Student: A leucine on one strand of the target, a FeoA-like domain-containing protein of ferrous iron transport from Bacillota, lies amid this nanobody's contacts. What meets it?

Target: MVQPWNLAALGEGESGYVISVSTHPALKHRLEDLGLIPGTRVTCMARSPAGDPCAYLIRGALIALRQADAREIALRPAQEWRG

Starting nanobody: EVQLVESGGGLVQPGGSLTLSCAASGSTFSIYTMAWYRQAPGKKRELVAGILVGGKRFYMDSVKGRFTISRDNAKNSVYLQMNSLRAEDTAVYYCAAIGYSDLTTNYWGQGTLVTVSS

Computed backbone of the complex, before any changes:
């Protein structure tokens, strides 16, 4: 079974490449300003044991997201995305 | 809203240690992921270390094993213990409060200078 990955599915230290960002418009705009656009590599830096928030790294910028928001960011595994 | 003030920077010899402090004012300190960034002259600002609300810490590879981030929610403070300092650690260090999802604003301090010079 292959499911679309999303940002919430990354474990600590894992990376993926953005396919789409479908979060609420204000958050989407902010994320796009930080470079979270299709093709960008994102890395999970830390996951909260309580579930929220988790910290993610985008081109050197750190963001903290609820898992509900992270689920709205579609990713592909790093080896399947070139770019 | 959160205001952040860094302190503890100074001149130190290679191999030395410093502790940076970041005092926060605002009623919501405990809900922010906190981080330290640094910016050396002529270089872009880079992440150094971060600490989640619940205390989970993470570090960039360049500082792992030498730097320790910590937080004290009762004192609204974040600390960066820097050991085994090297010349390449010379930078202005910034404390940051990182917005949580639907929070649209990150907060930054004005910075504290650390100079590592022999």
């Amino acid at each position: 079974m292959v499911q679309p990955w999303n940002l919430a599915a990354l474990g600590e230290g894992e990376s993926g490449y953005v396919i789409s960002v479908s979060t609420h418009p204000a958050l989407k705009h902010r994320l796009e300003d930080l470079g979270l656009i299709p093709g960008t590599r994102v890395t999970c830096m830390a996951r909260s044991p309580a579930g929220d928030p988790c910290a993610y790294l985008i081109r050197g910028a750190l963001i903290a997201l609820r898992q509900a928001d992270a689920r709205e960011i579609a990713l592909r595994p790093a080896q399947e995305w070139r770019g | 809203e959160v205001q952040l003030v860094e302190s503890g920077g100074g001149l130190v010899q290679p191999g030395g240690s410093l502790t940076l402090s970041c005092a926060a004012s605002g009623s919501t300190f405990s809900i922010y992921t906190m981080a330290w960034y640094r910016q050396a002259p002529g270089k872009k600002r880079e992440l150094v270390a971060g600490i989640l609300v619940g205390g989970k810490r993470f570090y960039m590879d360049s500082v792992k094993g030498r730097f320790t981030i910590s937080r004290d929610n009762a004192k609204n403070s974040v600390y960066l213990q820097m050991n085994s300092l090297r010349a390449e650690d010379t930078a202005v260090y910034y404390c940051a409060a990182i917005g949580y999802s639907d929070l649209t604003t990150n907060y930054w301090g004005q910075g504290t200078l650390v100079t590592v010079s022999s």

Tutor: That is target L62, numbering each chain sequentially. Binder Y37 hydrogen-bonds to its backbone, while binder L47, F58 and I98 rest against it. All structures and binding effects here are computed, not measured.

Student: Binder F58, in CDR2, touches target M45, A46, A55 and L62. What would you anticipate from F58L?

Tutor: A predicted improvement, so this mutant becomes the parent. Leucine keeps those contacts except A55, which binder L52 takes up. It may fit this nonpolar patch better than a ring.

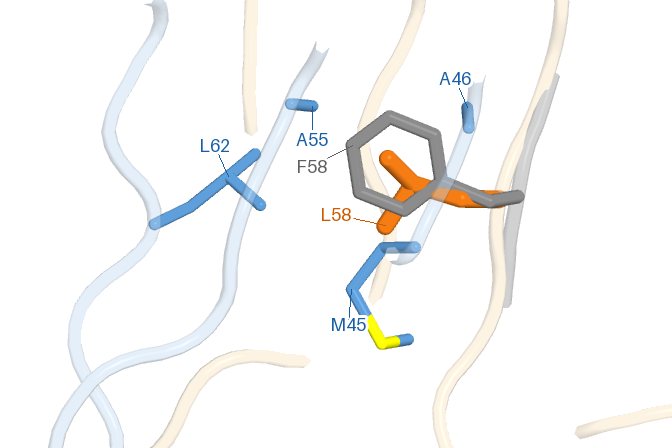
F58L, with the old side chain gray, the new one orange, and target M45, A46, A55 and L62 blue. In every panel, a dashed line is a polar contact in that particular model; a bond that most other predictions lack is treated as absent in the text.

Student: L58 lies against target M45, A46 and L62. Is L58H predicted to strengthen or weaken binding?

Tutor: To weaken it greatly. No reliable pose emerges; a polar ring presumably suits these greasy neighbors poorly.

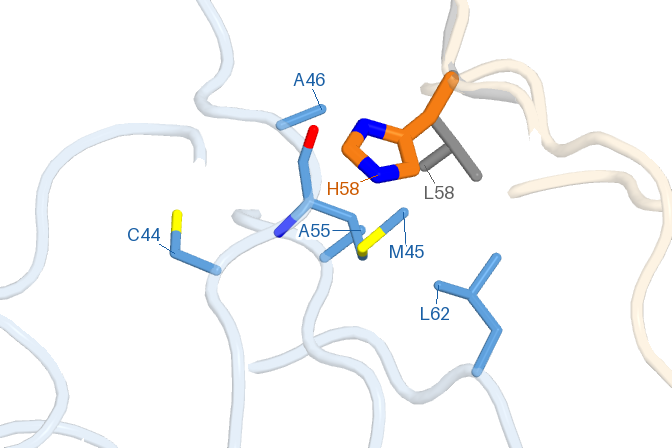
L58H overlaid on the parent's pose, near target M45, A46 and L62.

Student: CDR2's L52 contacts target A46, S48 and A55. How does L52W change affinity?

Tutor: It probably lowers it sharply. The binder cannot be placed with confidence, perhaps because tryptophan is too bulky here.

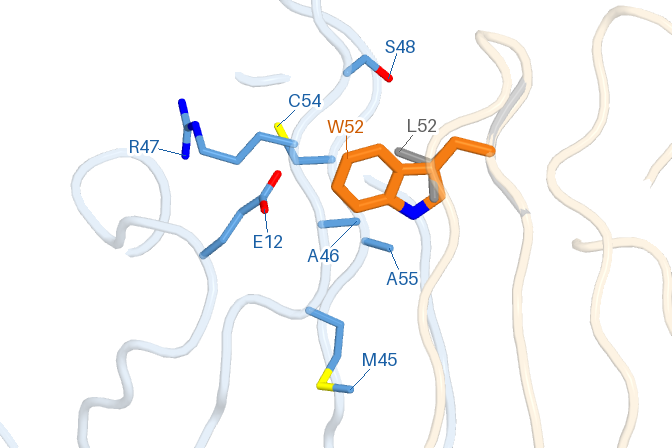
L52W overlaid on the parent's pose, near target A46, S48 and A55.

Student: In CDR2, G50 grazes target L62, Y59 grazes M45, and K56 touches A46 and salt-bridges to E12. What would you expect from G50A/K56R/Y59A?

Tutor: A decline in predicted binding. Arginine keeps lysine's contacts and A50 still grazes L62, but A59 has no stable partner. Binder M60 gains target M45, while binder L58 loses L62. That loss may matter, though no single substitution can be blamed.

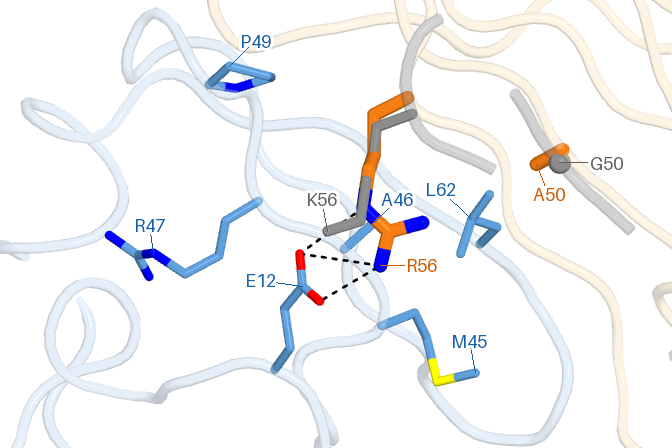
K56R and G50A, with target E12, A46 and L62.

Student: Back at L52, beside target A46, S48 and A55, should L52F strengthen or weaken binding?

Tutor: It is predicted to weaken it severely, with no dependable pose. Even this smaller ring may be a poor fit.

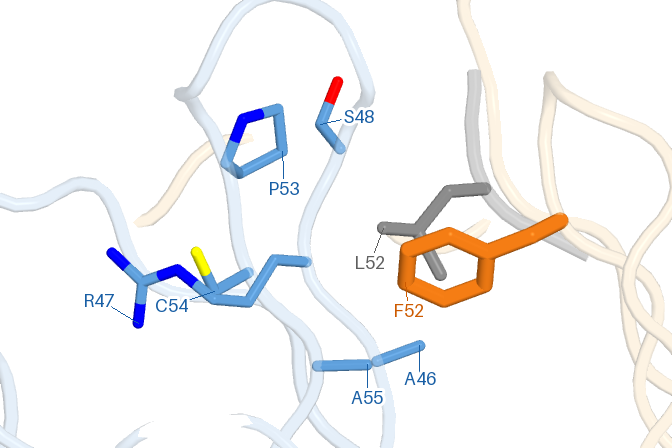
L52F, with target A46, S48 and A55.

Student: How does L52M, at that same patch, change affinity?

Tutor: It probably lowers it, though less than the rings do. Methionine keeps target A46 and A55 and trades S48 for P53 and C54, while binder V53 loses target P53. A flexible chain seems to substitute imperfectly for leucine's branched shape.

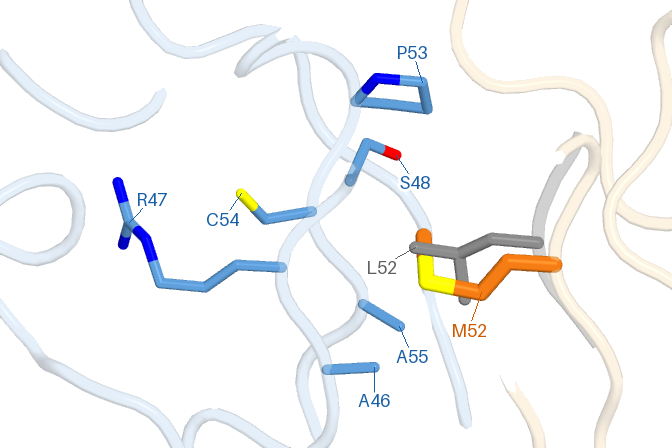
L52M, with target A46, P53, C54 and A55.

Student: L58 meets target M45, A46 and L62; CDR3's Y100 meets target P53, A64, L65 and R66. What would you anticipate from L58W/Y100F?

Tutor: A steep predicted decline. W58 adds target A55, while F100 keeps P53 and R66, gains D52 and loses A64 and L65. Crowding at 58 is plausible, but either substitution could be responsible.

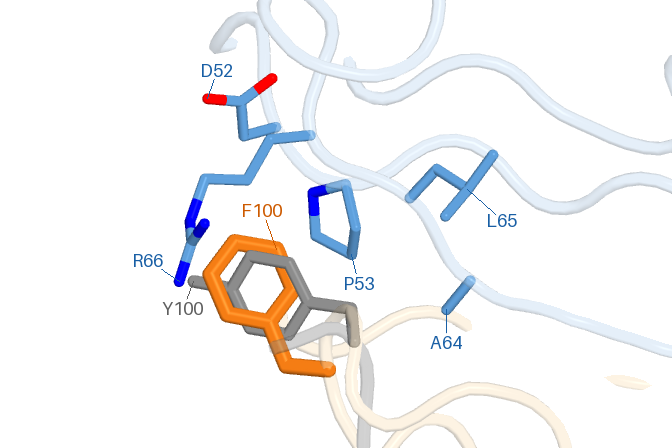
Y100F, with target D52, P53, A64, L65 and R66.

Student: Does L52Q, replacing the leucine against target A46, S48 and A55, strengthen or weaken predicted binding?

Tutor: It is predicted to weaken it greatly, leaving no trustworthy pose. Glutamine is near methionine in size, so polarity is the likely problem.

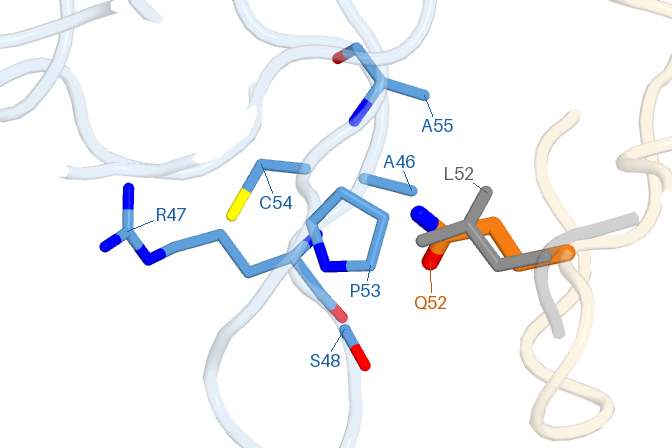
L52Q, with target A46, S48 and A55.

Student: L52 holds that patch, V53 touches target P53, and CDR3's G99 brushes target A64. How does L52H/V53W/G99Y change affinity?

Tutor: It probably lowers it sharply. The binder shifts: H52 retains only target A46, and W53 and Y99 find no lasting contact. Binder Y32 gains target P53, and binder L58 loses A46. Histidine at 52 is a suspect, but isn't isolated.

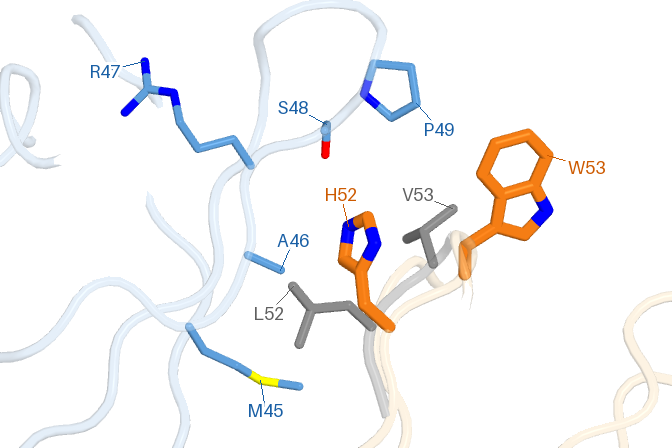
L52H and V53W, with the parent overlaid on the new pose, near target A46, R47 and S48.

Student: Y100 touches target P53, A64, L65 and R66, while CDR3's T104 leans on target R30 and hydrogen-bonds to it. What would you expect from Y100S/T104L?

Tutor: An improvement in predicted binding, making this the parent. S100 keeps only target P53, and L104 just brushes R30. These sparser contacts don't explain the gain.

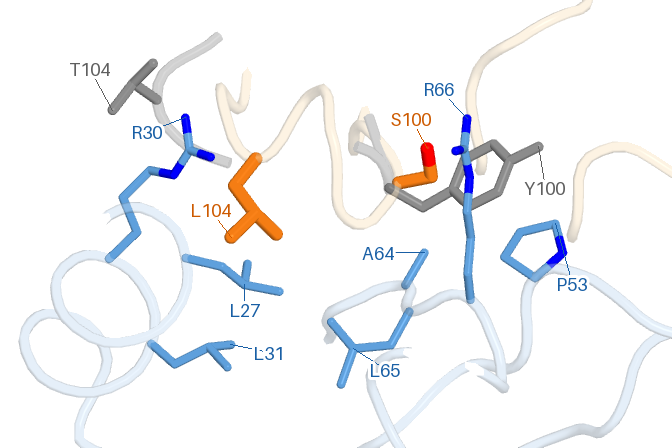
Y100S/T104L, with target R30, P53 and R66.

Student: K56 pairs with target E12 and touches A46; Y59 skims target M45. Is K56W/Y59W predicted to strengthen or weaken binding?

Tutor: To weaken it greatly. W56 contacts target P49 instead, and W59 still only skims M45. Losing the salt bridge may contribute.

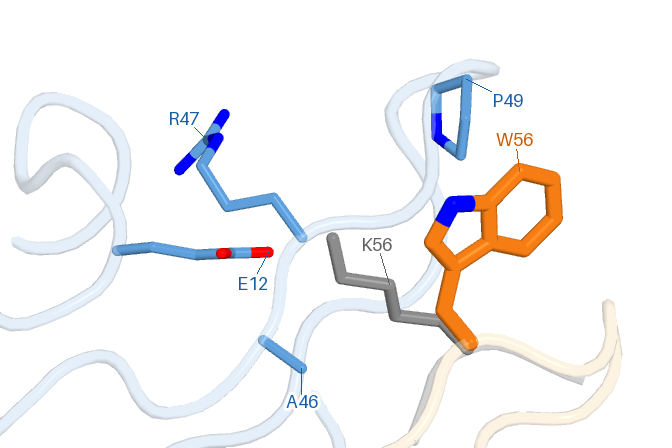
K56W, with target E12, A46 and P49.

Student: K56 has that salt bridge, L58 meets target M45, A46 and L62, and L104 brushes target R30. How does K56Y/L58I/L104P change affinity?

Tutor: It probably lowers it a great deal. Y56 hydrogen-bonds to E12 and touches target A46 and P49. I58 and P104 keep their predecessors' contacts, but binder L52 loses target S48. The missing charge or proline's backbone constraint could be costly.

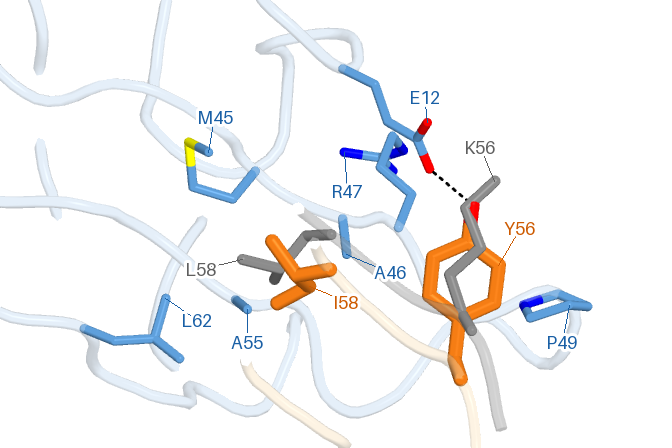
L58I and K56Y, with target E12, M45, A46 and L62.

Student: CDR2's R57 has no consistent target contact. What would you anticipate from R57T?

Tutor: Essentially no predicted change, so the parent stays. Threonine only grazes target A46, suggesting a peripheral position.

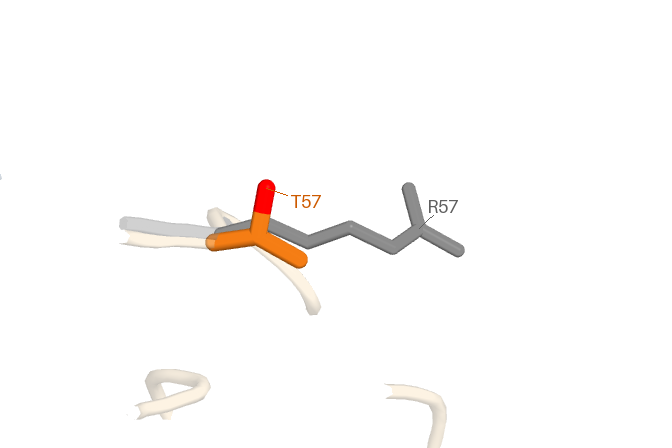
R57T, with no target residue close enough to draw.

Student: CDR3's S101 hydrogen-bonds to target D69 and the backbones of A64 and R66. With L58 on its nonpolar patch and L104 brushing target R30, should L58I/S101Y/L104Q strengthen or weaken binding?

Tutor: It is predicted to weaken it. I58 keeps the same partners, Q104 rests against R30, and Y101 lies against R66 without serine's hydrogen bonds. Those lost bonds, altered branching at 58 or polarity at 104 might each contribute.

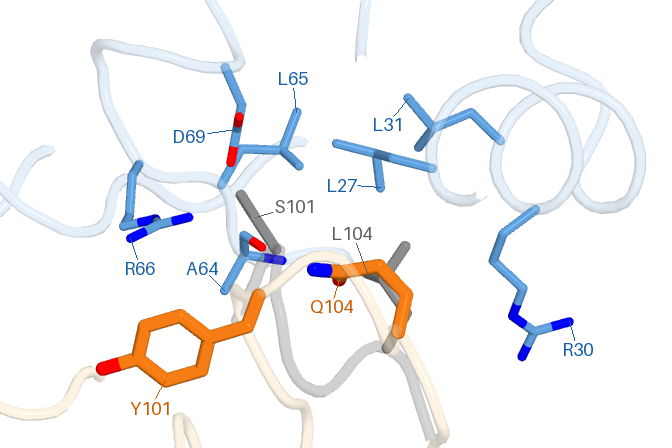
S101Y and L104Q, with target R30, A64, R66 and D69.

Student: Binder V53 touches target P53, G99 brushes target A64, and CDR3's T105 has no stable partner. How does V53P/G99S/T105K change affinity?

Tutor: It probably raises it, and this mutant becomes the parent. The new proline still touches target P53, S99 has no lasting contact, and K105 grazes target R30. Elsewhere, binder S101 loses its hydrogen bonds, but binder L103 gains a backbone hydrogen bond to R30, and L104 reaches target L31 and L34. CDR3 seems to settle against the target's helix, though no single substitution can be credited.

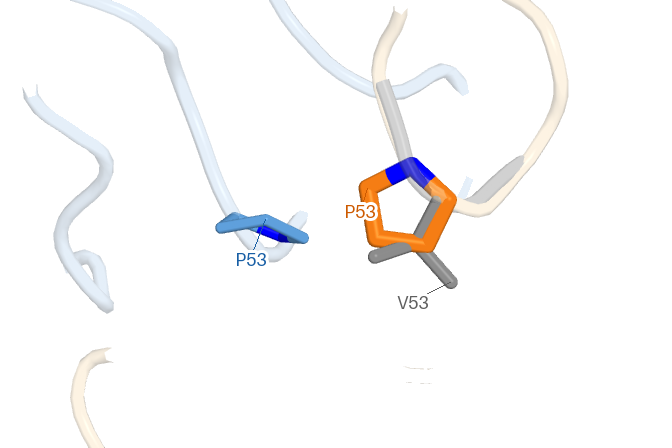
Binder V53P, with target P53.

Student: L104 now nestles among target L27, L31, L34 and L65, with a backbone hydrogen bond to R30. What would you expect from L104D?

Tutor: A predicted decline. Aspartate merely brushes R30, although binder S100 picks up target P53. A charge is probably unwelcome among those leucines.

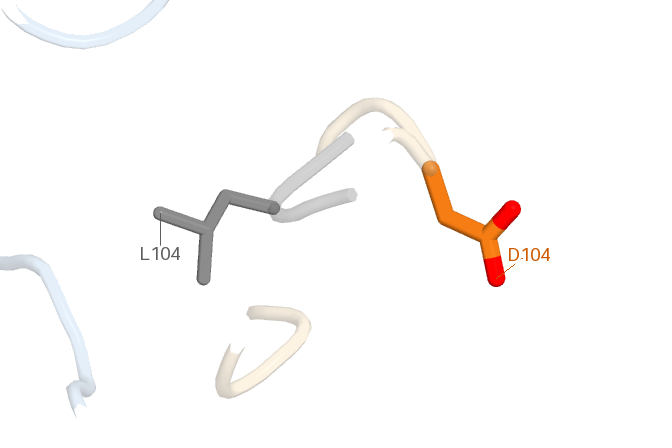
L104D, with the parent overlaid on the new pose and no target residue close enough to draw.

Student: CDR1's A35 grazes target L62, L52 contacts target A46, R47, S48 and A55, and binder P53 meets target P53. Is A35R/L52F/P53D predicted to strengthen or weaken binding?

Tutor: To weaken it severely, with no credible pose. L52F does likewise alone in an earlier parent, so it may suffice; the new charges' effects remain unclear.

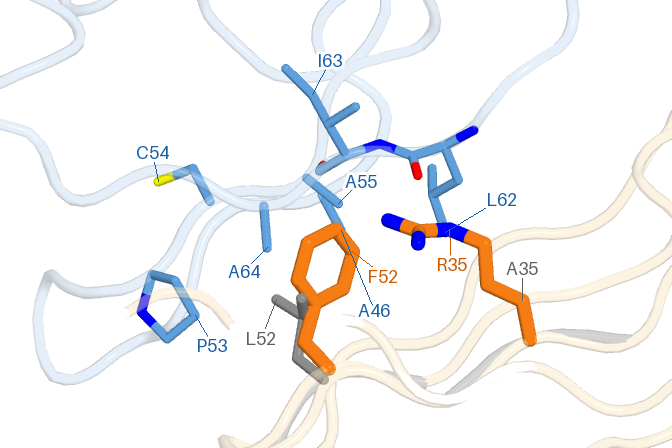
L52F and A35R overlaid on the parent's pose, near target A46, A55 and L62.

Student: Which design comes out best?

Tutor: The one carrying V53P/F58L/G99S/Y100S/T104L/T105K. It is predicted to bind far better than the starting nanobody, with a confidently modelled interface.

Final nanobody: EVQLVESGGGLVQPGGSLTLSCAASGSTFSIYTMAWYRQAPGKKRELVAGILPGGKRLYMDSVKGRFTISRDNAKNSVYLQMNSLRAEDTAVYYCAAISSSDLLKNYWGQGTLVTVSS

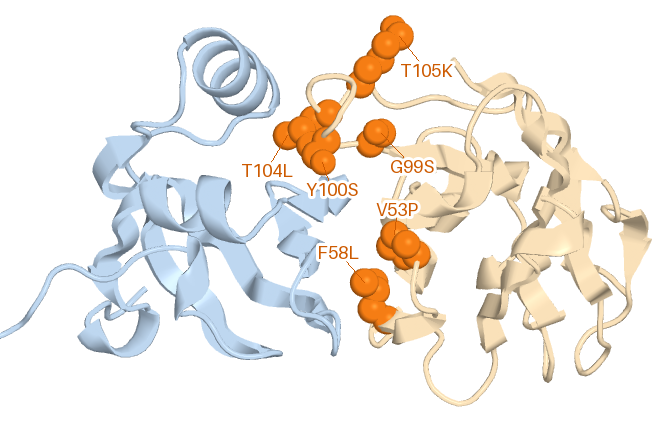
The final complex, with the target pale blue, the binder pale orange, and side chains differing from the start as orange spheres.

Student: So what does this target want from a binder?

Tutor: The predictions favor leucines on two largely nonpolar surfaces. Around the target's strands, binder L52 covers A46, R47, S48 and A55, and binder L58 covers M45, A46 and L62. On the helical side, binder L104 joins target L27, L31, L34 and nearby L65, while binder L103 touches A26 and L27; both make backbone hydrogen bonds to target R30.

Supporting them, binder Y37 and L47 hold target L62, M60 meets target L57, I98 meets target I63, and the two P53 residues touch. A positive residue at binder 56, facing target E12, appears useful, though that evidence comes only from combined substitutions.

The predictions argue against rings or polar side chains at binder 52 and 58, and against a negative charge at 104. Position 52 looks especially demanding, since even methionine falls short of leucine there.